Side-chain changes in a minibinder against an ascorbate-specific EIIA component

The site on the ascorbate-specific PTS system EIIA component from Anaerolineales poses a problem of mixed chemistry. Nonpolar side chains lie beside histidines and charged groups, spread over a helix and neighboring loops, so a binder has to cover greasy surface while accommodating polar residues. The starting design is a 63-residue minibinder that meets the site with two helices and their connecting loop.

Target sequence: MLSKYLSPQAILLQVPVKDWKEAVEMGGALLVDTGKCEPRYVDAMVRAVQDLGPYMVLAPGLSLAHARPEDGALQVGMSIVSLSTPVDFGSEANDPVQLVISFCGIDHSSHIEMLKSLAEFLVVEENQNLLKSSNSIEEILKAFQ

Starting binder sequence: MKTKIDVFVEFLEVLLEYLDDDEFDYAFDLLDEFLAAYSRPGITVEELEEVKEEIKEEIKRRR

Computed backbone of the complex, before any changes:
């Protein structure tokens, strides 16, 4: 039931980027543009990768980017950016990254429920591949229903 | 066969079951702790399950 957390305006597919920072900034910009967080939240996401390393790279090719609610989260939200030019985050096991999923939250239950729904979707490898390779926002939104 | 993402789902269930809505800072702390372990090179599914159980027991002790 991911469809309630994700709008078409929060999805960009097969985007060319120069590096991980540009990829994270793009995912964060979607959250800002859909009213889910303030611009400073995007800066915090970038700082988390810089300061903590690529701890958010969860599987081959997949990053789950976030910051803390106090860094400017306004609502529970998610964005998806798939990359035509995979980039390195610095994770030896999981680089290069093709898929950056970003999220923010303001309360425990809705934020964790969103992440659980996402994780349940990603358990199925075919769903990971869909997100990495699809050129159709409608296809992705339909898979989330 | 259980994957690391399956363990992540189970971990998120622990957070939903054992934490109250007013504990969101703690929930974020535990999420970041779990993800740090998750991303360790070479961590196994079994080791990640142990991390999940250690966090679950920590939550229970705090009750």
């Amino acid at each position: 039931m991911l469809s309630k957390y994700l709008s078409p305006q929060a999805i960009l597919l097969q985007v060319p980027v120069k590096d991980w920072k540009e990829a994270v900034e793009m995912g964060g910009a979607l959250l800002v543009d859909t009213g889910k967080c303030e611009p400073r939240y995007v800066d915090a996401m970038v700082r988390a990768v810089q300061d903590l390393g690529p701890y958010m790279v969860l599987a081959p090719g997949l990053s789950l980017a976030h910051a803390r609610p106090e860094d400017g989260a306004l609502q529970v939200g998610m964005s998806i950016v798939s990359l035509s030019t995979p980039v390195d985050f610095g994770s030896e096991a999981n680089d290069p990254v093709q898929l950056v999923i970003s999220f923010c939250g303001i309360d425990h239950s809705s934020h964790i429920e969103m992440l659980k729904s996402l994780a349940e979707f990603l358990v199925v490898e075919e769903n990971q591949n869909l997100l990495k390779s699809s050129n159709s926002i409608e296809e992705i939104l339909k898979a989330f229903q | 066969m259980k994957t690391k993402i399956d363990v992540f789902v189970e971990f998120l269930e622990v957070l939903l079951e054992y934490l109250d809505d007013d504990e969101f800072d703690y929930a974020f702390d535990l999420l970041d702790e779990f993800l740090a372990a998750y991303s360790r090179p070479g961590i196994t599914v079994e080791e990640l399950e142990e991390v999940k159980e250690e966090i679950k027991e920590e939550i229970k002790r705090r009750r």

All structures and binding outcomes here are computational predictions, and none has been measured. Each step mutates the reference, meaning the best design so far, and is compared with it.

Step 1 changes binder Glu13 to Ile and Leu35 to Ile. Glu13, in the first helix, rests against target Lys116 near the like-charged Glu120, while Leu35, in the second, touches target Tyr55 and Leu58. The pair is predicted to weaken binding greatly. The binder adopts a different pose in which neither isoleucine holds a steady contact. Lost packing on either helix could be responsible, and the starting design remains the reference.

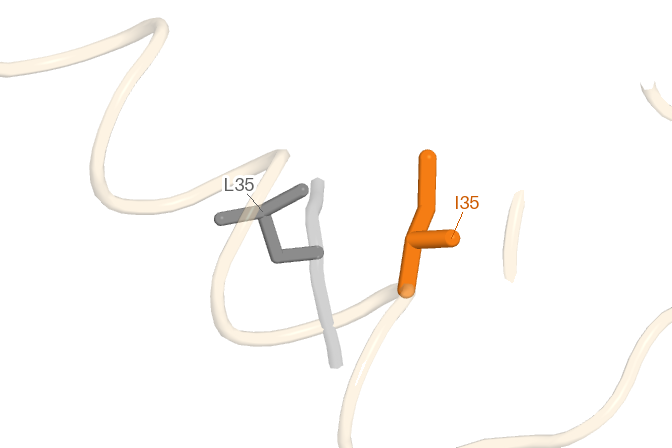
Leu35 to Ile is shown with the old binder laid onto the new pose, the old side chain gray and the new one orange; target residues, blue in close-ups, are too distant to appear here. Dashes in these pictures mark polar contacts in a single prediction; some don't hold up in repeat predictions, and the text doesn't count them.

Step 2 changes binder Asp6, which lies against target Val123, to Lys. Predicted binding is essentially unchanged, and the mutation is not kept. The lysine only grazes Val123, and the tolerance of a charge reversal suggests that charge matters little here.

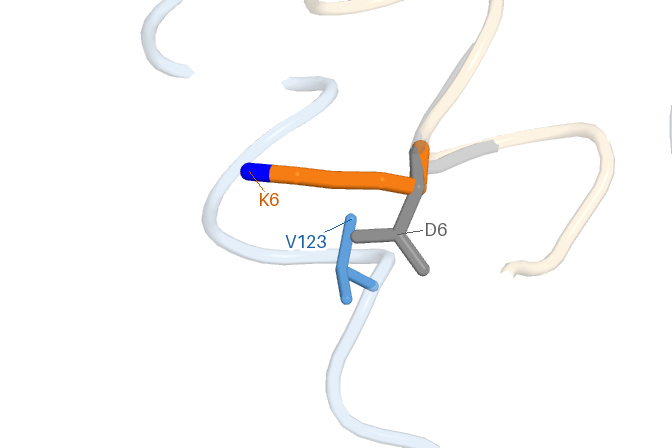
Asp6 to Lys is shown beside target Val123.

Step 3 combines Leu15 to Phe with Asp32 to Tyr. Binder Leu15 touches target Ile112 and makes a backbone hydrogen bond to His108; binder Asp32 hydrogen-bonds to target His66 and forms a salt bridge with Arg68. Together the mutations are predicted to weaken binding. Phe15 still touches Ile112 and Tyr32 meets target Leu52 and Tyr55, but those polar bonds disappear, as does the hold of binder Leu19 on His108. New contacts, including a salt bridge from binder Asp25 to Arg68, apparently fail to compensate.

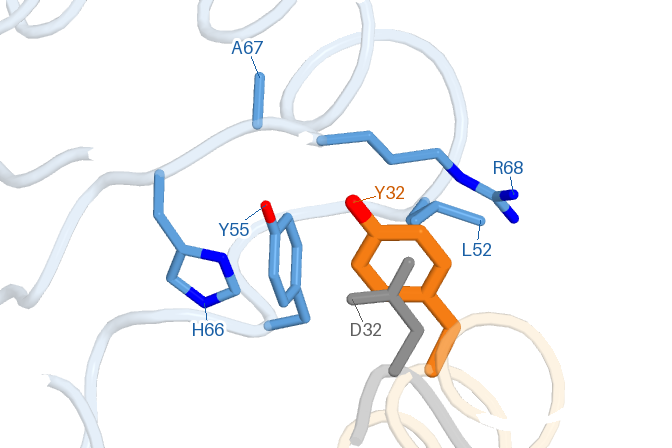
Asp32 to Tyr is shown with target Leu52, Tyr55, His66 and Arg68.

Step 4 changes Ile5 to Leu and Asp6 to Trp. Both original binder residues touch target Val123, and Ile5 also reaches Ala119 and Leu122. Binding is predicted to stay about level, so the reference stands. Leu5 keeps Leu122 and Val123 but loses Ala119, and the much larger tryptophan still finds only Val123, suggesting that extra bulk has little to engage at this edge.

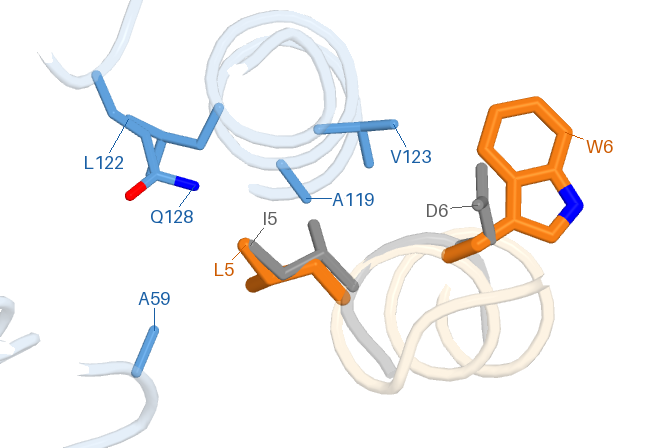
Ile5 to Leu and Asp6 to Trp appear near target Ala119, Leu122 and Val123.

Step 5 changes Asp20 to Ser in the binder's connecting loop, where the aspartate only brushes target His108. This mutation is predicted to strengthen binding, and the design becomes the reference. Serine makes equally little contact, while binder Phe28 gains packing against target His66 and binder Asp21 comes near the like-charged target Asp107. The local contacts do not explain the gain, although reduced negative charge or altered loop geometry could contribute.

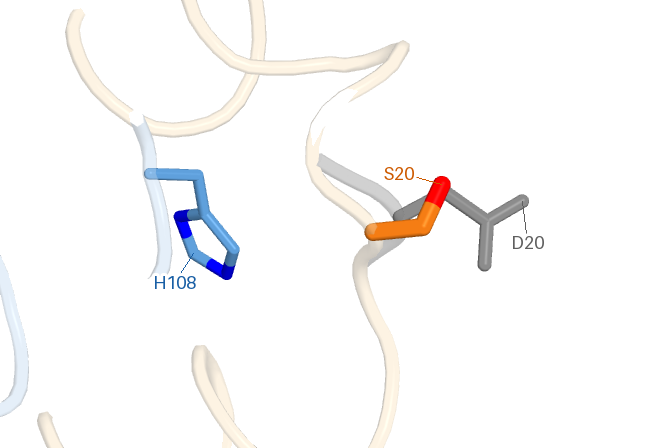
Asp20 to Ser is shown beside target His108.

Step 6 changes binder Asp29, a salt-bridge partner of target Arg68, to Met. Weaker binding is predicted. Methionine scarcely reaches the arginine and cannot pair with its charge, which is the likely cost. Farther away, binder Leu19 loses its contacts with target His108, and binder Ile5 leaves target Leu122.

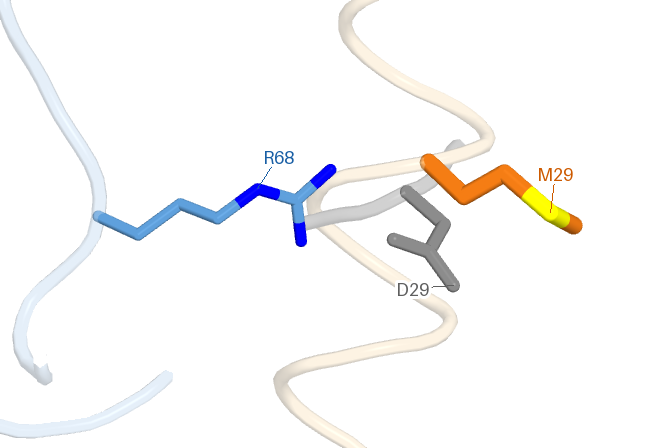
Asp29 to Met is shown with target Arg68.

Step 7 pairs Phe8 to Asn with Leu15 to Met in the binder's first helix. Phe8 rests on target Ala119, and Leu15 contacts target Ile112 and, through its backbone, His108. The combination is predicted to weaken binding sharply. Asn8 makes only glancing contact with target Leu58, and although Met15 retains Ile112, binder residues 15 and 19 both lose their backbone hydrogen bonds to His108. Replacing an aromatic ring with a small amide probably sacrifices nonpolar burial, but the methionine may also contribute.

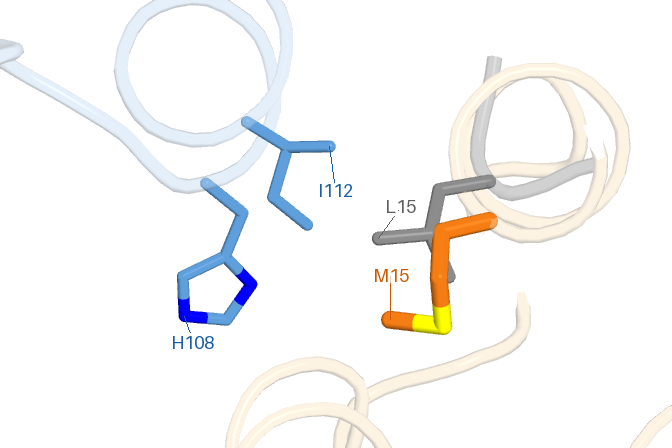
Leu15 to Met is shown with target His108 and Ile112.

Step 8 changes binder Ser39, which sits against target Tyr55, to Thr. The prediction shows no appreciable change in binding, and serine stays. Threonine hydrogen-bonds to the Tyr55 backbone and touches both Tyr55 and target Leu58. Added contacts need not bring a net gain, perhaps because a new hydrogen bond merely replaces one to water.

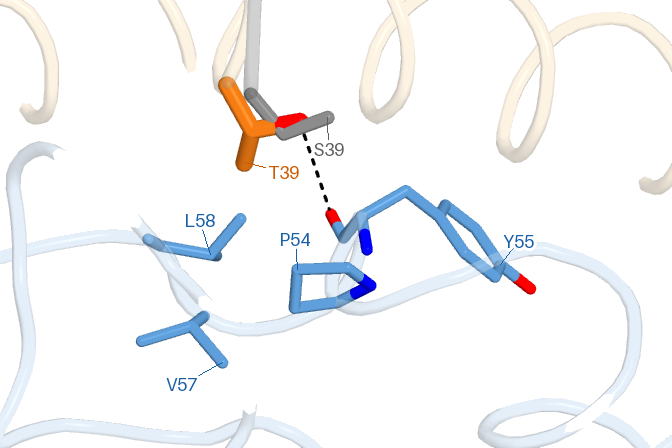
Ser39 to Thr appears among target Pro54, Tyr55, Val57 and Leu58.

Step 9 combines Leu15 to Phe with Phe24 to His. Binder Leu15 contacts target His108 and Ile112, while binder Phe24 nestles among target Pro69, Gly105, Ile106, Asp107, His108 and His111. A large loss of binding strength is predicted. Phe15 preserves the backbone hydrogen bond and lies against His108 and Ile112, but His24 retains only Asp107. The smaller, more polar ring seems to fill this recess poorly, though its effect is not isolated.

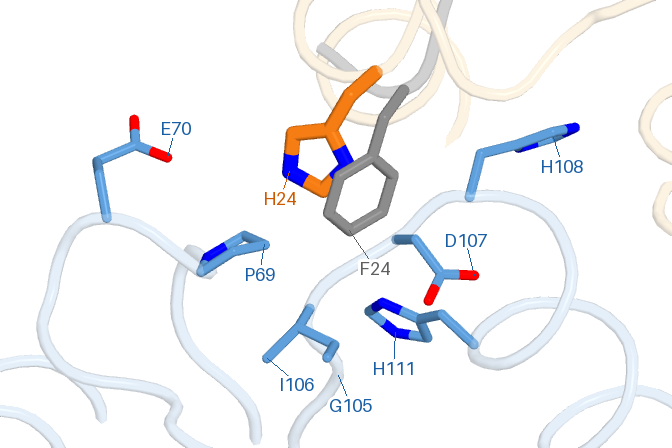
Phe24 to His is shown with target Pro69, Gly105, Ile106, Asp107, His108 and His111.

Step 10 changes binder Leu12 to Glu and Ser20 to Ala. Leu12 sits among target Ile112, Leu115 and Lys116, whereas Ser20 only skims target His108. These mutations are predicted to weaken binding severely. The binder can no longer be placed reliably, so new contacts cannot be assigned. Burying a carboxylate against nonpolar side chains is a plausible cause, even with a lysine nearby, but the loop mutation cannot be excluded.

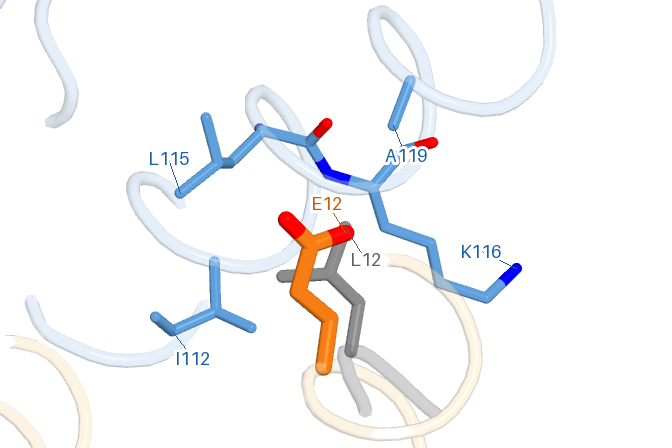
Leu12 to Glu is shown with target Ile112, Leu115, Lys116 and Ala119.

Step 11 changes binder Leu16 to Ile and Leu35 to Ile. In the reference, Leu16 touches target Ile112 and Glu113, and Leu35 lightly contacts target Tyr55, Leu58 and His66. Binding is predicted to weaken. Ile16 keeps its partners and adds target Lys116, and Ile35 settles against Tyr55, so the contacts offer no clear explanation. Isoleucine branches closer to the backbone than leucine and may fit these helical positions less comfortably.

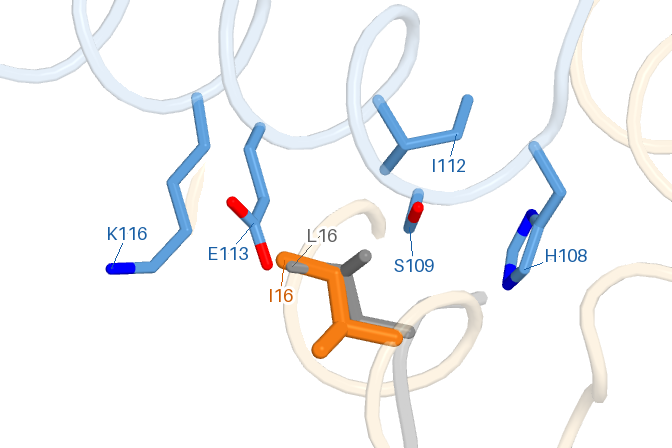
Leu16 to Ile appears beside target Ile112, Glu113 and Lys116.

Step 12 joins Phe24 to Thr with Asp32 to Tyr. Binder Phe24 fills the recess between target Pro69 and His111, and binder Asp32 bonds to target His66 and Arg68. The pair is predicted to weaken binding. Thr24 contacts only target His108, hydrogen-bonding to its backbone, while Tyr32 lies against target Leu52, Tyr55, His66 and Arg68 without the former polar bonds. Both the vacated recess and the missing carboxylate may matter.

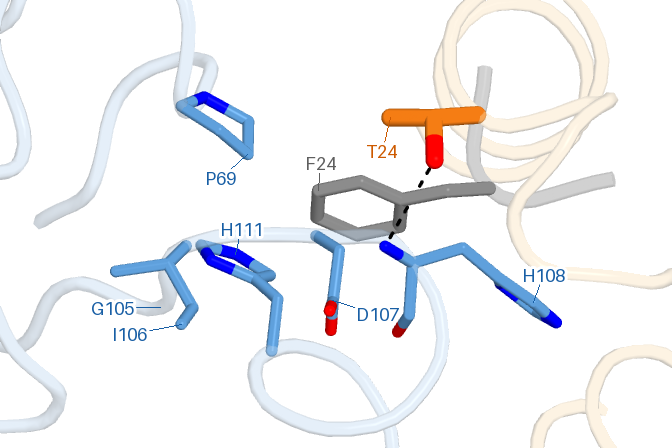
Phe24 to Thr is shown with target Pro69, Asp107, His108 and His111.

Step 13 changes binder Ala27, which touches target His108, to Asn, and binder Leu35, loosely against target Tyr55, Leu58 and His66, to Phe. Predicted binding becomes much weaker. Asn27 hydrogen-bonds to His108 and Phe35 meets its neighbors more fully, yet binder Leu19 loses its packing against His108. The added contacts do not account for the outcome; the larger side chains may crowd the interface.

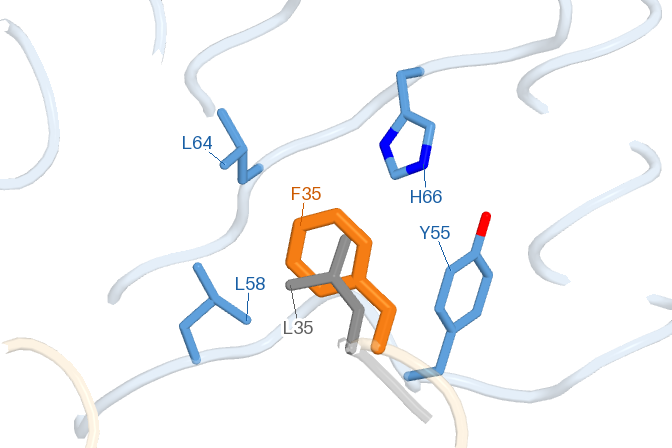
Leu35 to Phe is shown among target Tyr55, Leu58, Leu64 and His66.

Step 14 changes Leu12 to Ile and Leu31 to Phe. Both binder leucines touch target Leu115, and Leu12 also meets Ile112 and Lys116. The mutations are predicted to weaken binding. Ile12 keeps the same partners and Phe31 adds target His66 and Phe103, but binder Ile5, Asp6 and Leu16 lose contact with target Ala119, Val123 and Glu113, respectively. The new branching or bulk may nudge the first helix from its seat.

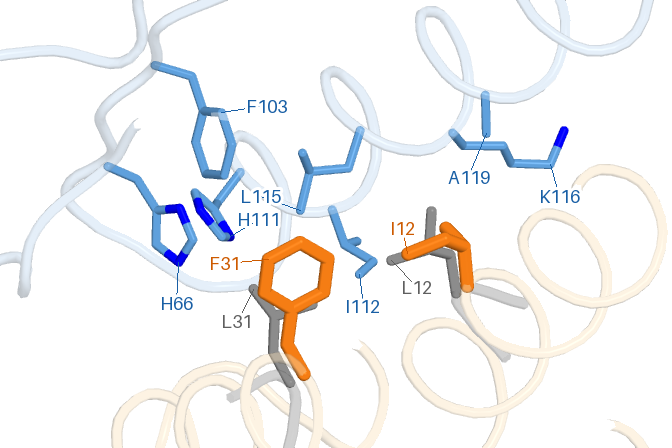
Leu12 to Ile and Leu31 to Phe appear with target His66, Phe103, Ile112, Leu115 and Lys116.

Step 15 changes binder Glu13 to Leu and Leu16 to Val. Glu13 lies against target Lys116 near Glu120, and Leu16 spans target Ile112 and Glu113. The result is a large predicted weakening of binding. Leu13 still touches Lys116, Val16 reaches only Ile112, and binder Ala27 leaves target His108. Valine may be too short, and Glu13 may offer a useful attraction to Lys116 despite the nearby like charge.

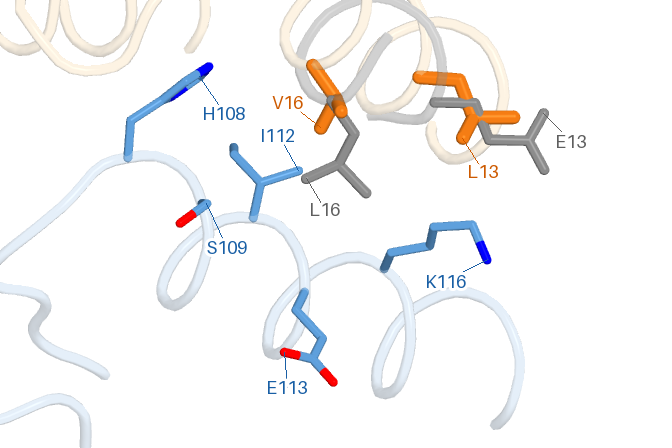
Leu16 to Val and Glu13 to Leu are shown with target His108, Ile112, Glu113 and Lys116.

Step 16 changes Asp32 to Glu and Tyr38 to Leu. Binder Asp32 bonds to target His66 and Arg68, while binder Tyr38 rests on target Leu58 and hydrogen-bonds to its backbone. The pair is predicted to strengthen binding, and both mutations enter the reference. Glu32 gives up the Arg68 salt bridge but keeps the His66 hydrogen bond, and it adds packing and a hydrogen bond with target Tyr55. Leu38 retains only the packing against Leu58. Glutamate's longer reach may suit this polar patch, although neither mutation can be credited alone.

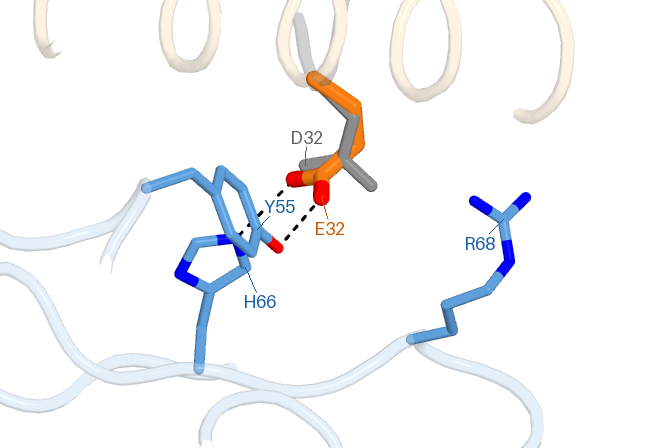
Asp32 to Glu is shown with target Tyr55, His66 and Arg68.

The best design overall carries Asp20 to Ser, Asp32 to Glu and Tyr38 to Leu. Its interface is modelled with confidence, and it is predicted to bind more strongly than the starting design.

Final binder sequence: MKTKIDVFVEFLEVLLEYLSDDEFDYAFDLLEEFLAALSRPGITVEELEEVKEEIKEEIKRRR

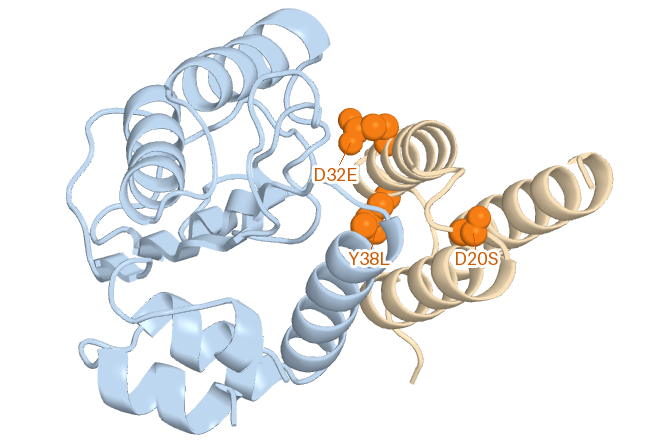
The whole final complex is shown with the target pale blue, the binder pale orange and the side chains that differ from the start as orange spheres.

The predictions favor a binder that lays a nonpolar face, here Phe8, Leu12, Leu15 and Leu16, along the target helix from Ile112 to Ala119, with Glu13 beside target Lys116. Around target His108, they favor backbone hydrogen bonds from binder residues 15 and 19, a phenyl ring at 24, a small side chain at 27, and serine over aspartate at 20. The polar patch appears to want acidic partners: binder Asp29 for target Arg68, and binder Glu32 for target Tyr55 and His66. Leucine serves at binder positions 35 and 38, while 5, 6 and 39 tolerate the alternatives tried.

Because most mutations come in pairs, the preferences at binder positions 20 and 29 are the most directly supported. With that caution, the predictions favor avoiding polar or charged replacements at 8, 12 and 24, nonpolar or aromatic replacements for the acids at 13, 29 and 32, branching near the backbone at 12, 16 and 35, and added bulk at 15, 27, 31 and 35, even where it creates new contacts.